# Mutations in a minibinder against a DUF306 domain-containing protein

Target, a DUF306 domain-containing protein from Alphaproteobacteria: MRIAMLAVMAALMAMPDAAQAQEFPFGLEVTLDVPQMAGARRRPTIEVGDNGEAKLDLWCKTGRGQFSVAGDTVIFMPGQLTADVCTPQLAQADDALLANLANVANWKRQGDTVLLIGQSTLRFHVNTN

Starting minibinder, 63 residues: SAAERQAVAFEITREMLIPWRKEKRRARRRGDPEGERRAKEISKGILAFLAALLDFLAWLDSQ

Predicted starting complex, target first:
């Protein structure tokens, strides 16, 4: 009896990691973890849909894209983007971010930190409300 | 074109990756670890195919 109760409690304690298993942030919004750029009104955010459809709000550009995910592997394909009026520096920063996103191959997540990994690593944090 | 590559990524994700992700979850819920492993491996294969296809289409656009 005591051994069976201990095994049940141990199994329940072990399951919290499974219930909190790290998953690609479908259905969540993430913010790029960078210092605020001079003249920028925001840091880039990505809303990730349940099907991997992405809504991008970058420093200057807004638009859509697609994350396609299996296991720890990911690809990103940018869609249509519309640019606001902004400085050449912010426009160049947007283009560099998009190039890095198009280059990602793997992802990792630890809590609210999400890494998109390619030739460079992009660090995001999950936005909470 | 870029529009064609976007459409391919969307279609393969919607028609192939998402169904196999759902099958992986179903196998997990029914306690079928071999089914879960198989669905995970199939999903990885589909994504690898998509990546190769997108690279090929980008190469064609550059010609």
């Amino acid at each position: 009896m005591r051994i069976a109760m201990l095994a049940v409690m141990a199994a329940l304690m072990a399951m919290p990691d499974a219930a909190q298993a790290q998953e690609f942030p479908f259905g969540l919004e993430v913010t790029l973890d960078v210092p605020q750029m001079a003249g920028a009104r925001r840091r880039p955010t990505i809303e990730v849909g349940d099907n991997g459809e992405a809504k991008l709000d970058l420093w200057c550009k807004t638009g859509r894209g697609q994350f396609s995910v299996a296991g720890d592997t990911v690809i990103f394909m940018p869609g249509q983007l519309t640019a606001d009026v902004c400085t050449p520096q912010l426009a160049q920063a947007d283009d560099a971010l998009l190039a890095n996103l198009a280059n990602v191959a793997n992802w990792k997540r630890q809590g609210d930190t999400v890494l998109l990994i390619g030739q460079s690593t992009l660090r995001f944090h999950v936005n909470t409300n | 074109s870029a529009a064609e590559r976007q459409a391919v990524a969307f279609e393969i994700t919607r028609e192939m990756l998402i169904p196999w992700r759902k099958e992986k979850r179903r196998a997990r819920r029914r306690g079928d670890p071999e089914g879960e492993r198989r669905a995970k491996e199939i999903s990885k294969g589909i994504l690898a195919f998509l990546a190769a296809l997108l690279d090929f289409l980008a190469w064609l656009d550059s010609q």

The site lies mainly on the target's β-strands, where nonpolar Ile75 and Met77 adjoin polar Gln66 and Ser68. On binder helix 1, Arg5, Gln6 and Ala9 meet target Met77, Thr13 hydrogen-bonds to target Ser68, and Arg21 reaches nearby loops. Helix 2 lays Leu47, Leu50 and Leu54 against the strands.

All structures and binding effects described here are computed predictions, not laboratory measurements. Each trial modifies and is compared with the running best, initially the starting design.

## Trial 1: L47F/L50Y/L54H

L47F/L50Y/L54H is predicted to diminish binding greatly. The original leucines cover a target patch that includes Ala70, Ile75 and Met77, whereas the variant cannot be placed reliably. Rigid rings may fit this surface less well than leucine does.

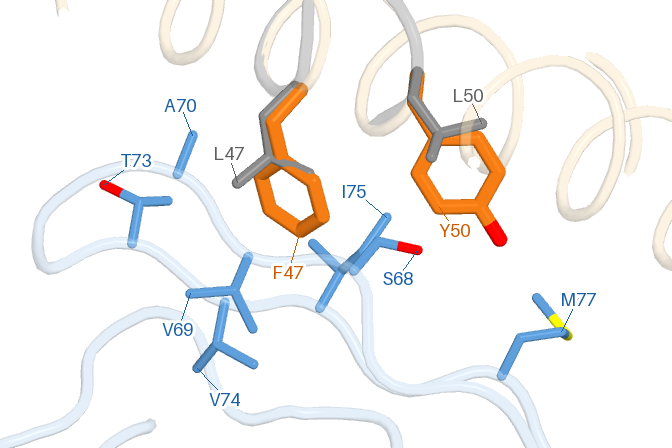
L47F/L50Y overlaid on the earlier pose, with old side chains gray, new ones orange and target residues, including Ala70 and Ile75, blue. Each close-up shows one of several predicted models, with close polar atoms joined by dashes; the text follows the consensus of the predictions, so the two can differ.

## Trial 2: Q6K/A9L/R28K

With Q6K/A9L/R28K, predicted binding diminishes sharply. Binder Gln6 and Ala9 originally touch target Met77, and Gln6 hydrogen-bonds to the target's Pro78 backbone, while binder Arg28 has no lasting contact. No dependable pose emerges, so loss of that bond is only a possible cause.

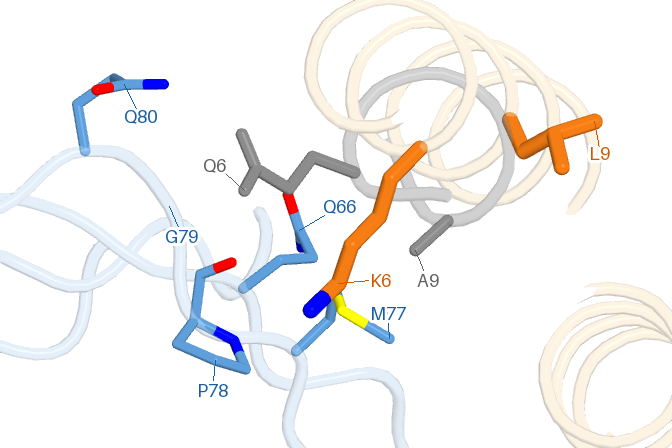
Q6K/A9L overlaid on the earlier pose near target Met77 and Pro78.

## Trial 3: R21Q/L47M/L50A

R21Q/L47M/L50A is expected to diminish binding markedly. In the running best, Arg21 rests against target Phe26 and hydrogen-bonds to the target's Asp50 backbone, and both leucines touch target Ile75. The variant's placement is uncertain, but glutamine may fall short of the loops, and alanine offers little nonpolar surface.

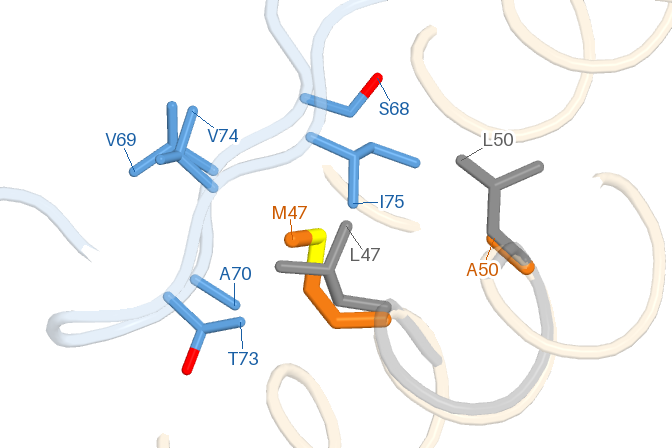
L47M/L50A overlaid on the earlier pose near target Thr73 and Ile75.

## Trial 4: F10D/L17V/I18M

F10D/L17V/I18M greatly diminishes modelled binding. The original helix 1 residues contact target Glu53, Ser68 and Asn51, respectively, and the variant finds no convincing pose. Repulsion between binder Asp10 and target Glu53 is conceivable, as is poorer packing by the shorter valine, but neither is tested separately.

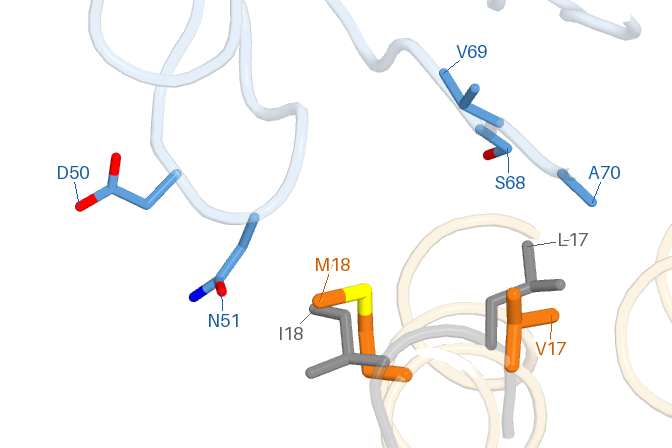
L17V/I18M overlaid on the earlier pose near target Asn51 and Ser68.

## Trial 5: A9M/E23Y/A51K

A9M/E23Y/A51K is predicted to boost binding greatly and becomes the running best. Where binder Ala9 touches only target Met77, Met9 also reaches Gln66, Phe67, Ser68, Ile75 and Phe76. Binder position 23 stays out of steady contact, and position 51 still only grazes target Ile75.

The binder shifts, bringing its Lys44 onto target Ala70, while its Gln6 leaves target Pro78 and Gly79 and its Thr13 leaves target Gln66. Long, flexible methionine filling space over the strands is the likeliest explanation, although it is not tested alone.

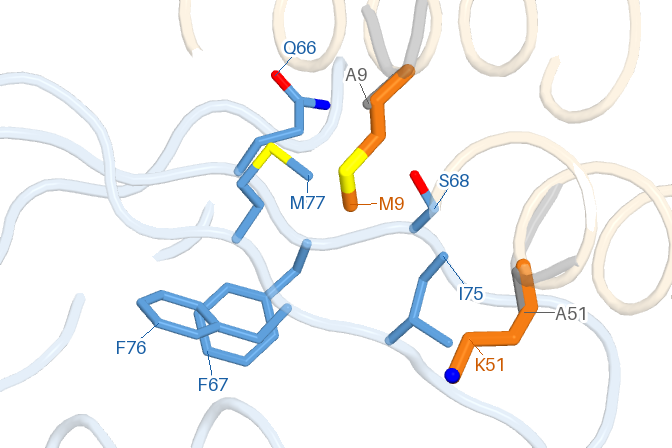
A9M/A51K near target Gln66, Ile75 and Met77, with the old binder overlaid on the new pose.

## Trial 6: I18L/R29E/K44L

I18L/R29E/K44L boosts predicted binding and is carried forward. On helix 2, Leu44 keeps lysine's contact with target Ala70 but gives up a salt bridge to target Asp72. Binder Leu18 only brushes target Asp50 and Asn51, where isoleucine sat against Asn51. Binder Leu17 settles onto target Ser68, and position 29 remains unengaged. Leucine may suit nonpolar Ala70 better than lysine, though the credit cannot be assigned.

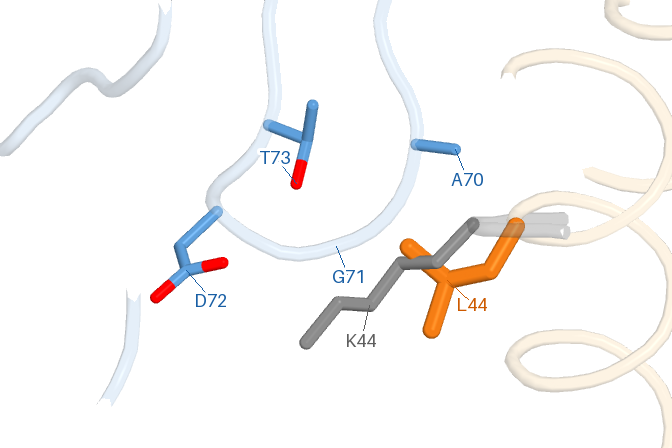
K44L beside target Ala70 and Asp72.

## Trial 7: Q6R/R21W/K51Q

Computed binding diminishes steeply with Q6R/R21W/K51Q. Beforehand, binder Gln6 touches target Met77, Arg21 spans target Phe26 and Asp50, and Lys51 meets target Ile75. Afterwards, no pose is trustworthy. Bulky tryptophan may be unable to reproduce arginine's hydrogen bond to the loop backbone.

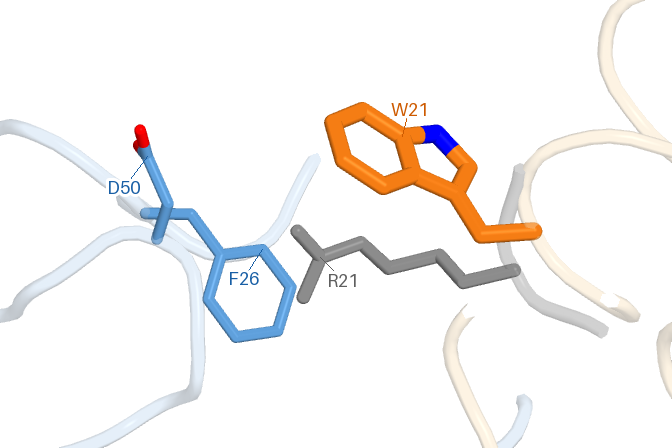
R21W overlaid on the earlier pose near target Phe26 and Asp50.

## Trial 8: Q6Y/E29R

Q6Y/E29R is predicted to boost binding, giving a new running best. Binder Gln6 touches only target Met77, whereas Tyr6 also lies against Gly65, Gln66, Pro78 and Gly79 and hydrogen-bonds to target Glu53 and the Gly65 backbone. Binder position 29 reverts to arginine, still without steady contact. Tyrosine therefore probably drives the gain, since glycines leave room for a flat ring and its hydroxyl finds polar partners.

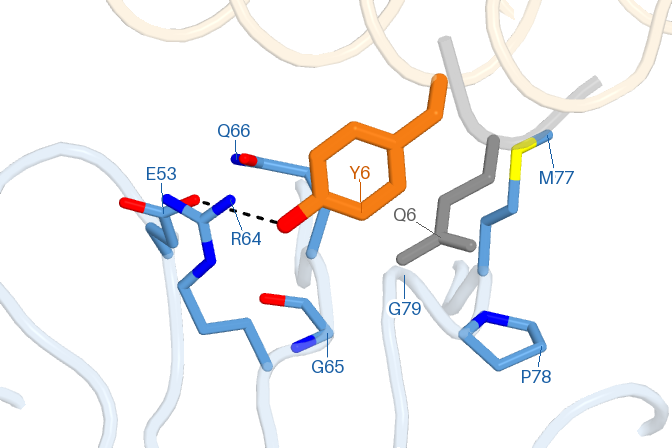
Q6Y among target Glu53, Gly65, Met77 and Pro78.

## Trial 9: M9L/L47V

M9L/L47V is expected to diminish binding substantially. Binder Leu9 retains target Gln66, Ile75 and Met77 but loses Phe67 and Phe76. Binder Val47 retains target Ala70, Thr73 and Ile75 but loses Ser68 and Val69, and binder Leu54 parts from target Met77. Both replacements are nonpolar, suggesting that reach matters as well as hydrophobicity.

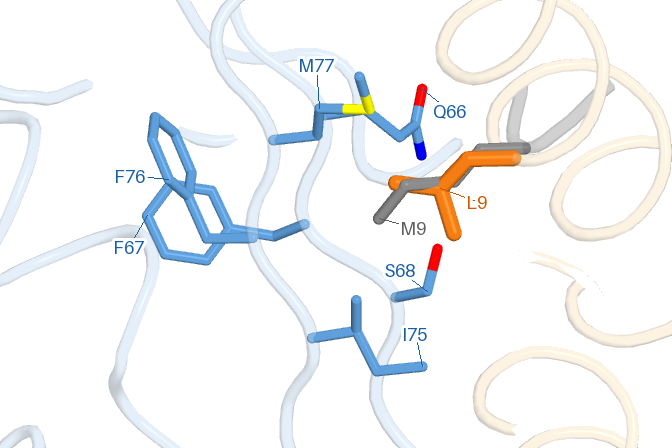
M9L beside target Phe67, Ile75 and Phe76.

## Trial 10: L17G/R21A

For L17G/R21A, predicted binding is greatly diminished. The mutations remove the helix 1 side chains that meet target Ser68, Phe26 and Asp50, and the binder has no well-defined placement. Glycine may also loosen the helix.

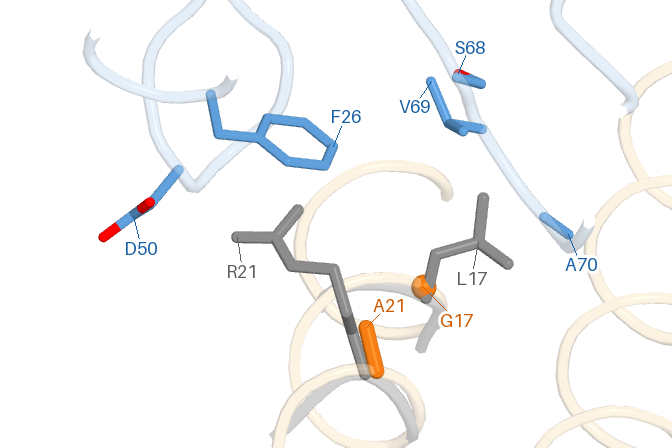
L17G/R21A overlaid on the earlier pose near target Phe26, Asp50 and Ser68.

## Trial 11: F10E/P33A

F10E/P33A leaves predicted binding about the same and is not retained. Binder position 10 trades contact with target Glu53 for Gln66, while position 33, on helix 2, has no steady partner either way. The phenyl ring appears dispensable, and negative charge at position 10 now seems a weaker explanation for trial 4.

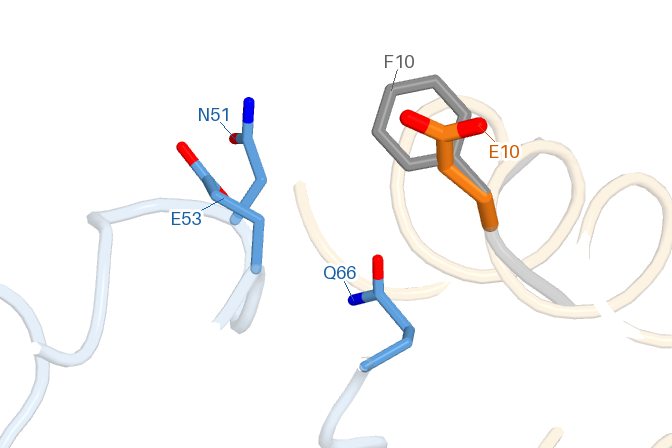
F10E near target Glu53 and Gln66.

## Trial 12: F10H/R14N

Modelled binding is essentially unchanged by F10H/R14N, so the running best stands. Binder His10 hydrogen-bonds to target Gln66 in place of phenylalanine's contact with Glu53. Binder Asn14 hydrogen-bonds to target Asn51, which arginine only skims, but binder Met9 loses target Phe67. The new bonds may do little more than replace bonds to water.

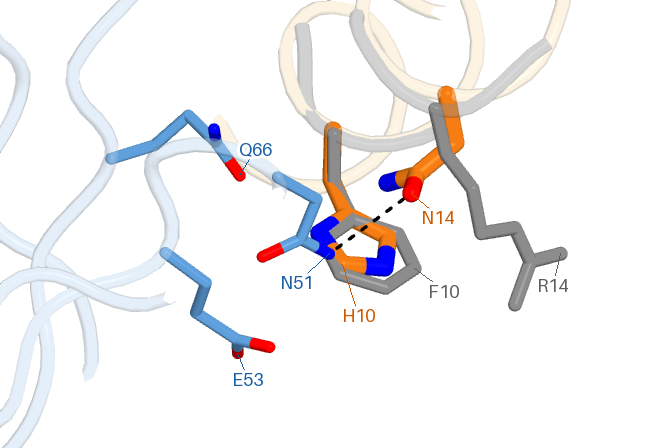
F10H/R14N near target Asn51, Glu53 and Gln66.

## Trial 13: L18Y/L44R/L50Y

L18Y/L44R/L50Y is predicted to diminish binding severely. Binder Tyr18 lies more fully against target Asp50, Arg44 adds a salt bridge to target Asp72, and binder Tyr6 and Phe10 gain backbone hydrogen bonds to target Gln66. However, binder position 50 loses target Ile75, Met9 loses target Phe67 and Ile75, and Arg5 loses target Met77. The polar gains apparently cannot repay the lost packing.

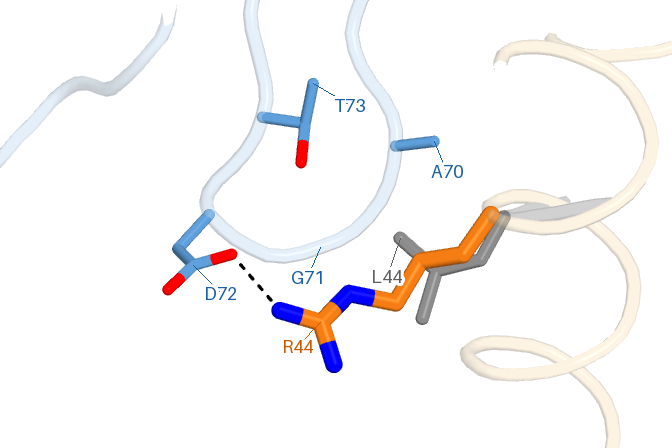
L44R beside target Ala70 and Asp72.

## Trial 14: R21E/L47P

R21E/L47P strongly diminishes computed binding. Binder Arg21 normally meets target Phe26 and Asp50, and Leu47 covers the strands around target Ala70, but the variant cannot be positioned with confidence. Glutamate may repel Asp50, and proline may distort helix 2.

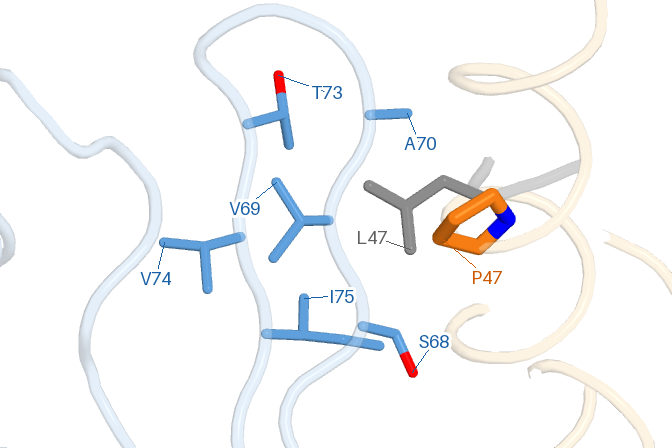
L47P overlaid on the earlier pose near target Ser68, Ala70 and Ile75.

## Trial 15: R5L/L18V/P33V

With R5L/L18V/P33V, binding is expected to diminish greatly. Binder Leu5 lacks arginine's contact with target Met77, Val18 settles against target Asn51, and position 33 stays unengaged. In a shifted pose, binder Phe10 meets target Met77 and Arg14 hydrogen-bonds to target Gln66 and the Asn51 backbone. Binder Tyr6 loses its packing against target Gly65 and Gln66 and its bond to Gly65, which may outweigh those gains.

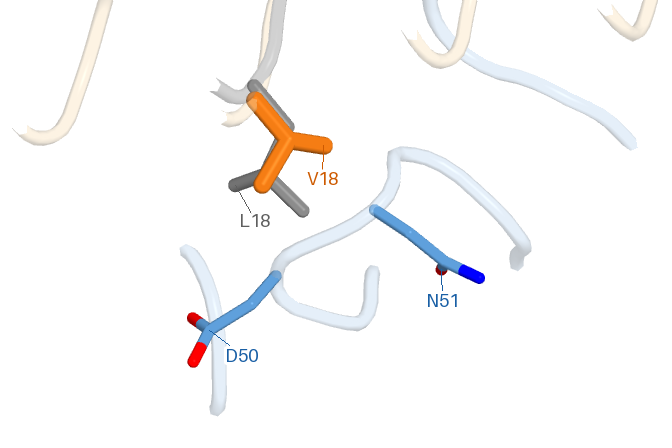
L18V beside target Asp50 and Asn51.

## Trial 16: R28V/K51E

R28V/K51E is predicted to diminish binding sharply. In the running best, Arg28 forms a salt bridge with target Glu23, and Lys51 lightly touches target Ile75. The variant has no reliable pose. Valine cannot form that bridge, and both mutations make the binder more negative, perhaps unfavorably near the site's acidic residues.

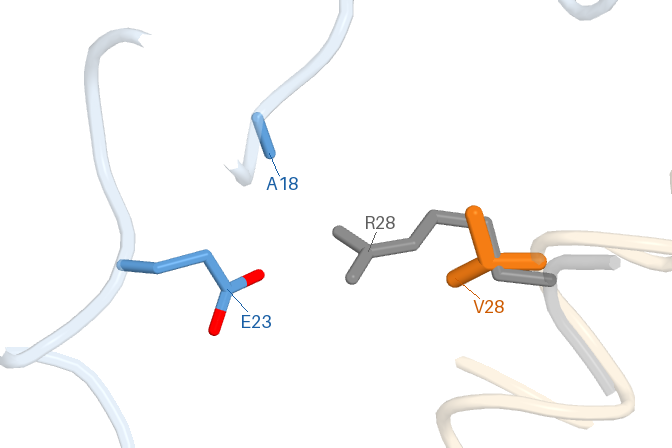
R28V overlaid on the earlier pose near target Ala18 and Glu23.

## Final design: Q6Y/A9M/I18L/E23Y/K44L/A51K

The overall best design comes from trial 8, and its accumulated mutations are predicted to boost binding greatly over the start.

Final sequence: SAAERYAVMFEITREMLLPWRKYKRRARRRGDPEGERRAKEISLGILAFLKALLDFLAWLDSQ

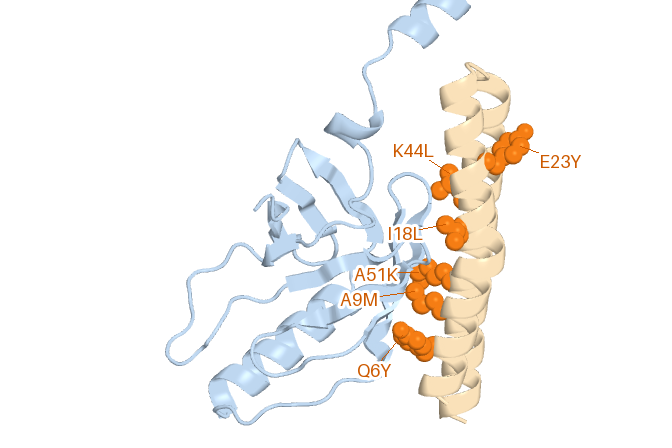
The final complex, with the target pale blue, the binder pale orange and side chains differing from the start as orange spheres.

## What the target wants from a binder

The predictions favor close packing across the target's strands. On binder helix 1, this means a long, flexible methionine at position 9 and a tyrosine at 6, whose ring packs while its hydroxyl can hydrogen-bond. Binder Arg5 meets target Met77, and Thr13 and Leu17 engage target Ser68. On helix 2, leucines at 44, 47, 50 and 54 cover the patch around target Ala70, Ile75 and Met77.

Toward the loops, long, positive side chains appear favored, with binder Arg21 at target Phe26 and Asp50 and binder Arg28 at target Glu23. Binder position 10 is more permissive, accepting glutamate or histidine.

The predictions disfavor replacing binder Arg21, shortening Met9 or the leucines at 17, 47 and 50, putting rings at 47 or 50, and trading strand packing for extra polar bonds. Because every trial combines mutations, these preferences for individual positions remain inferences.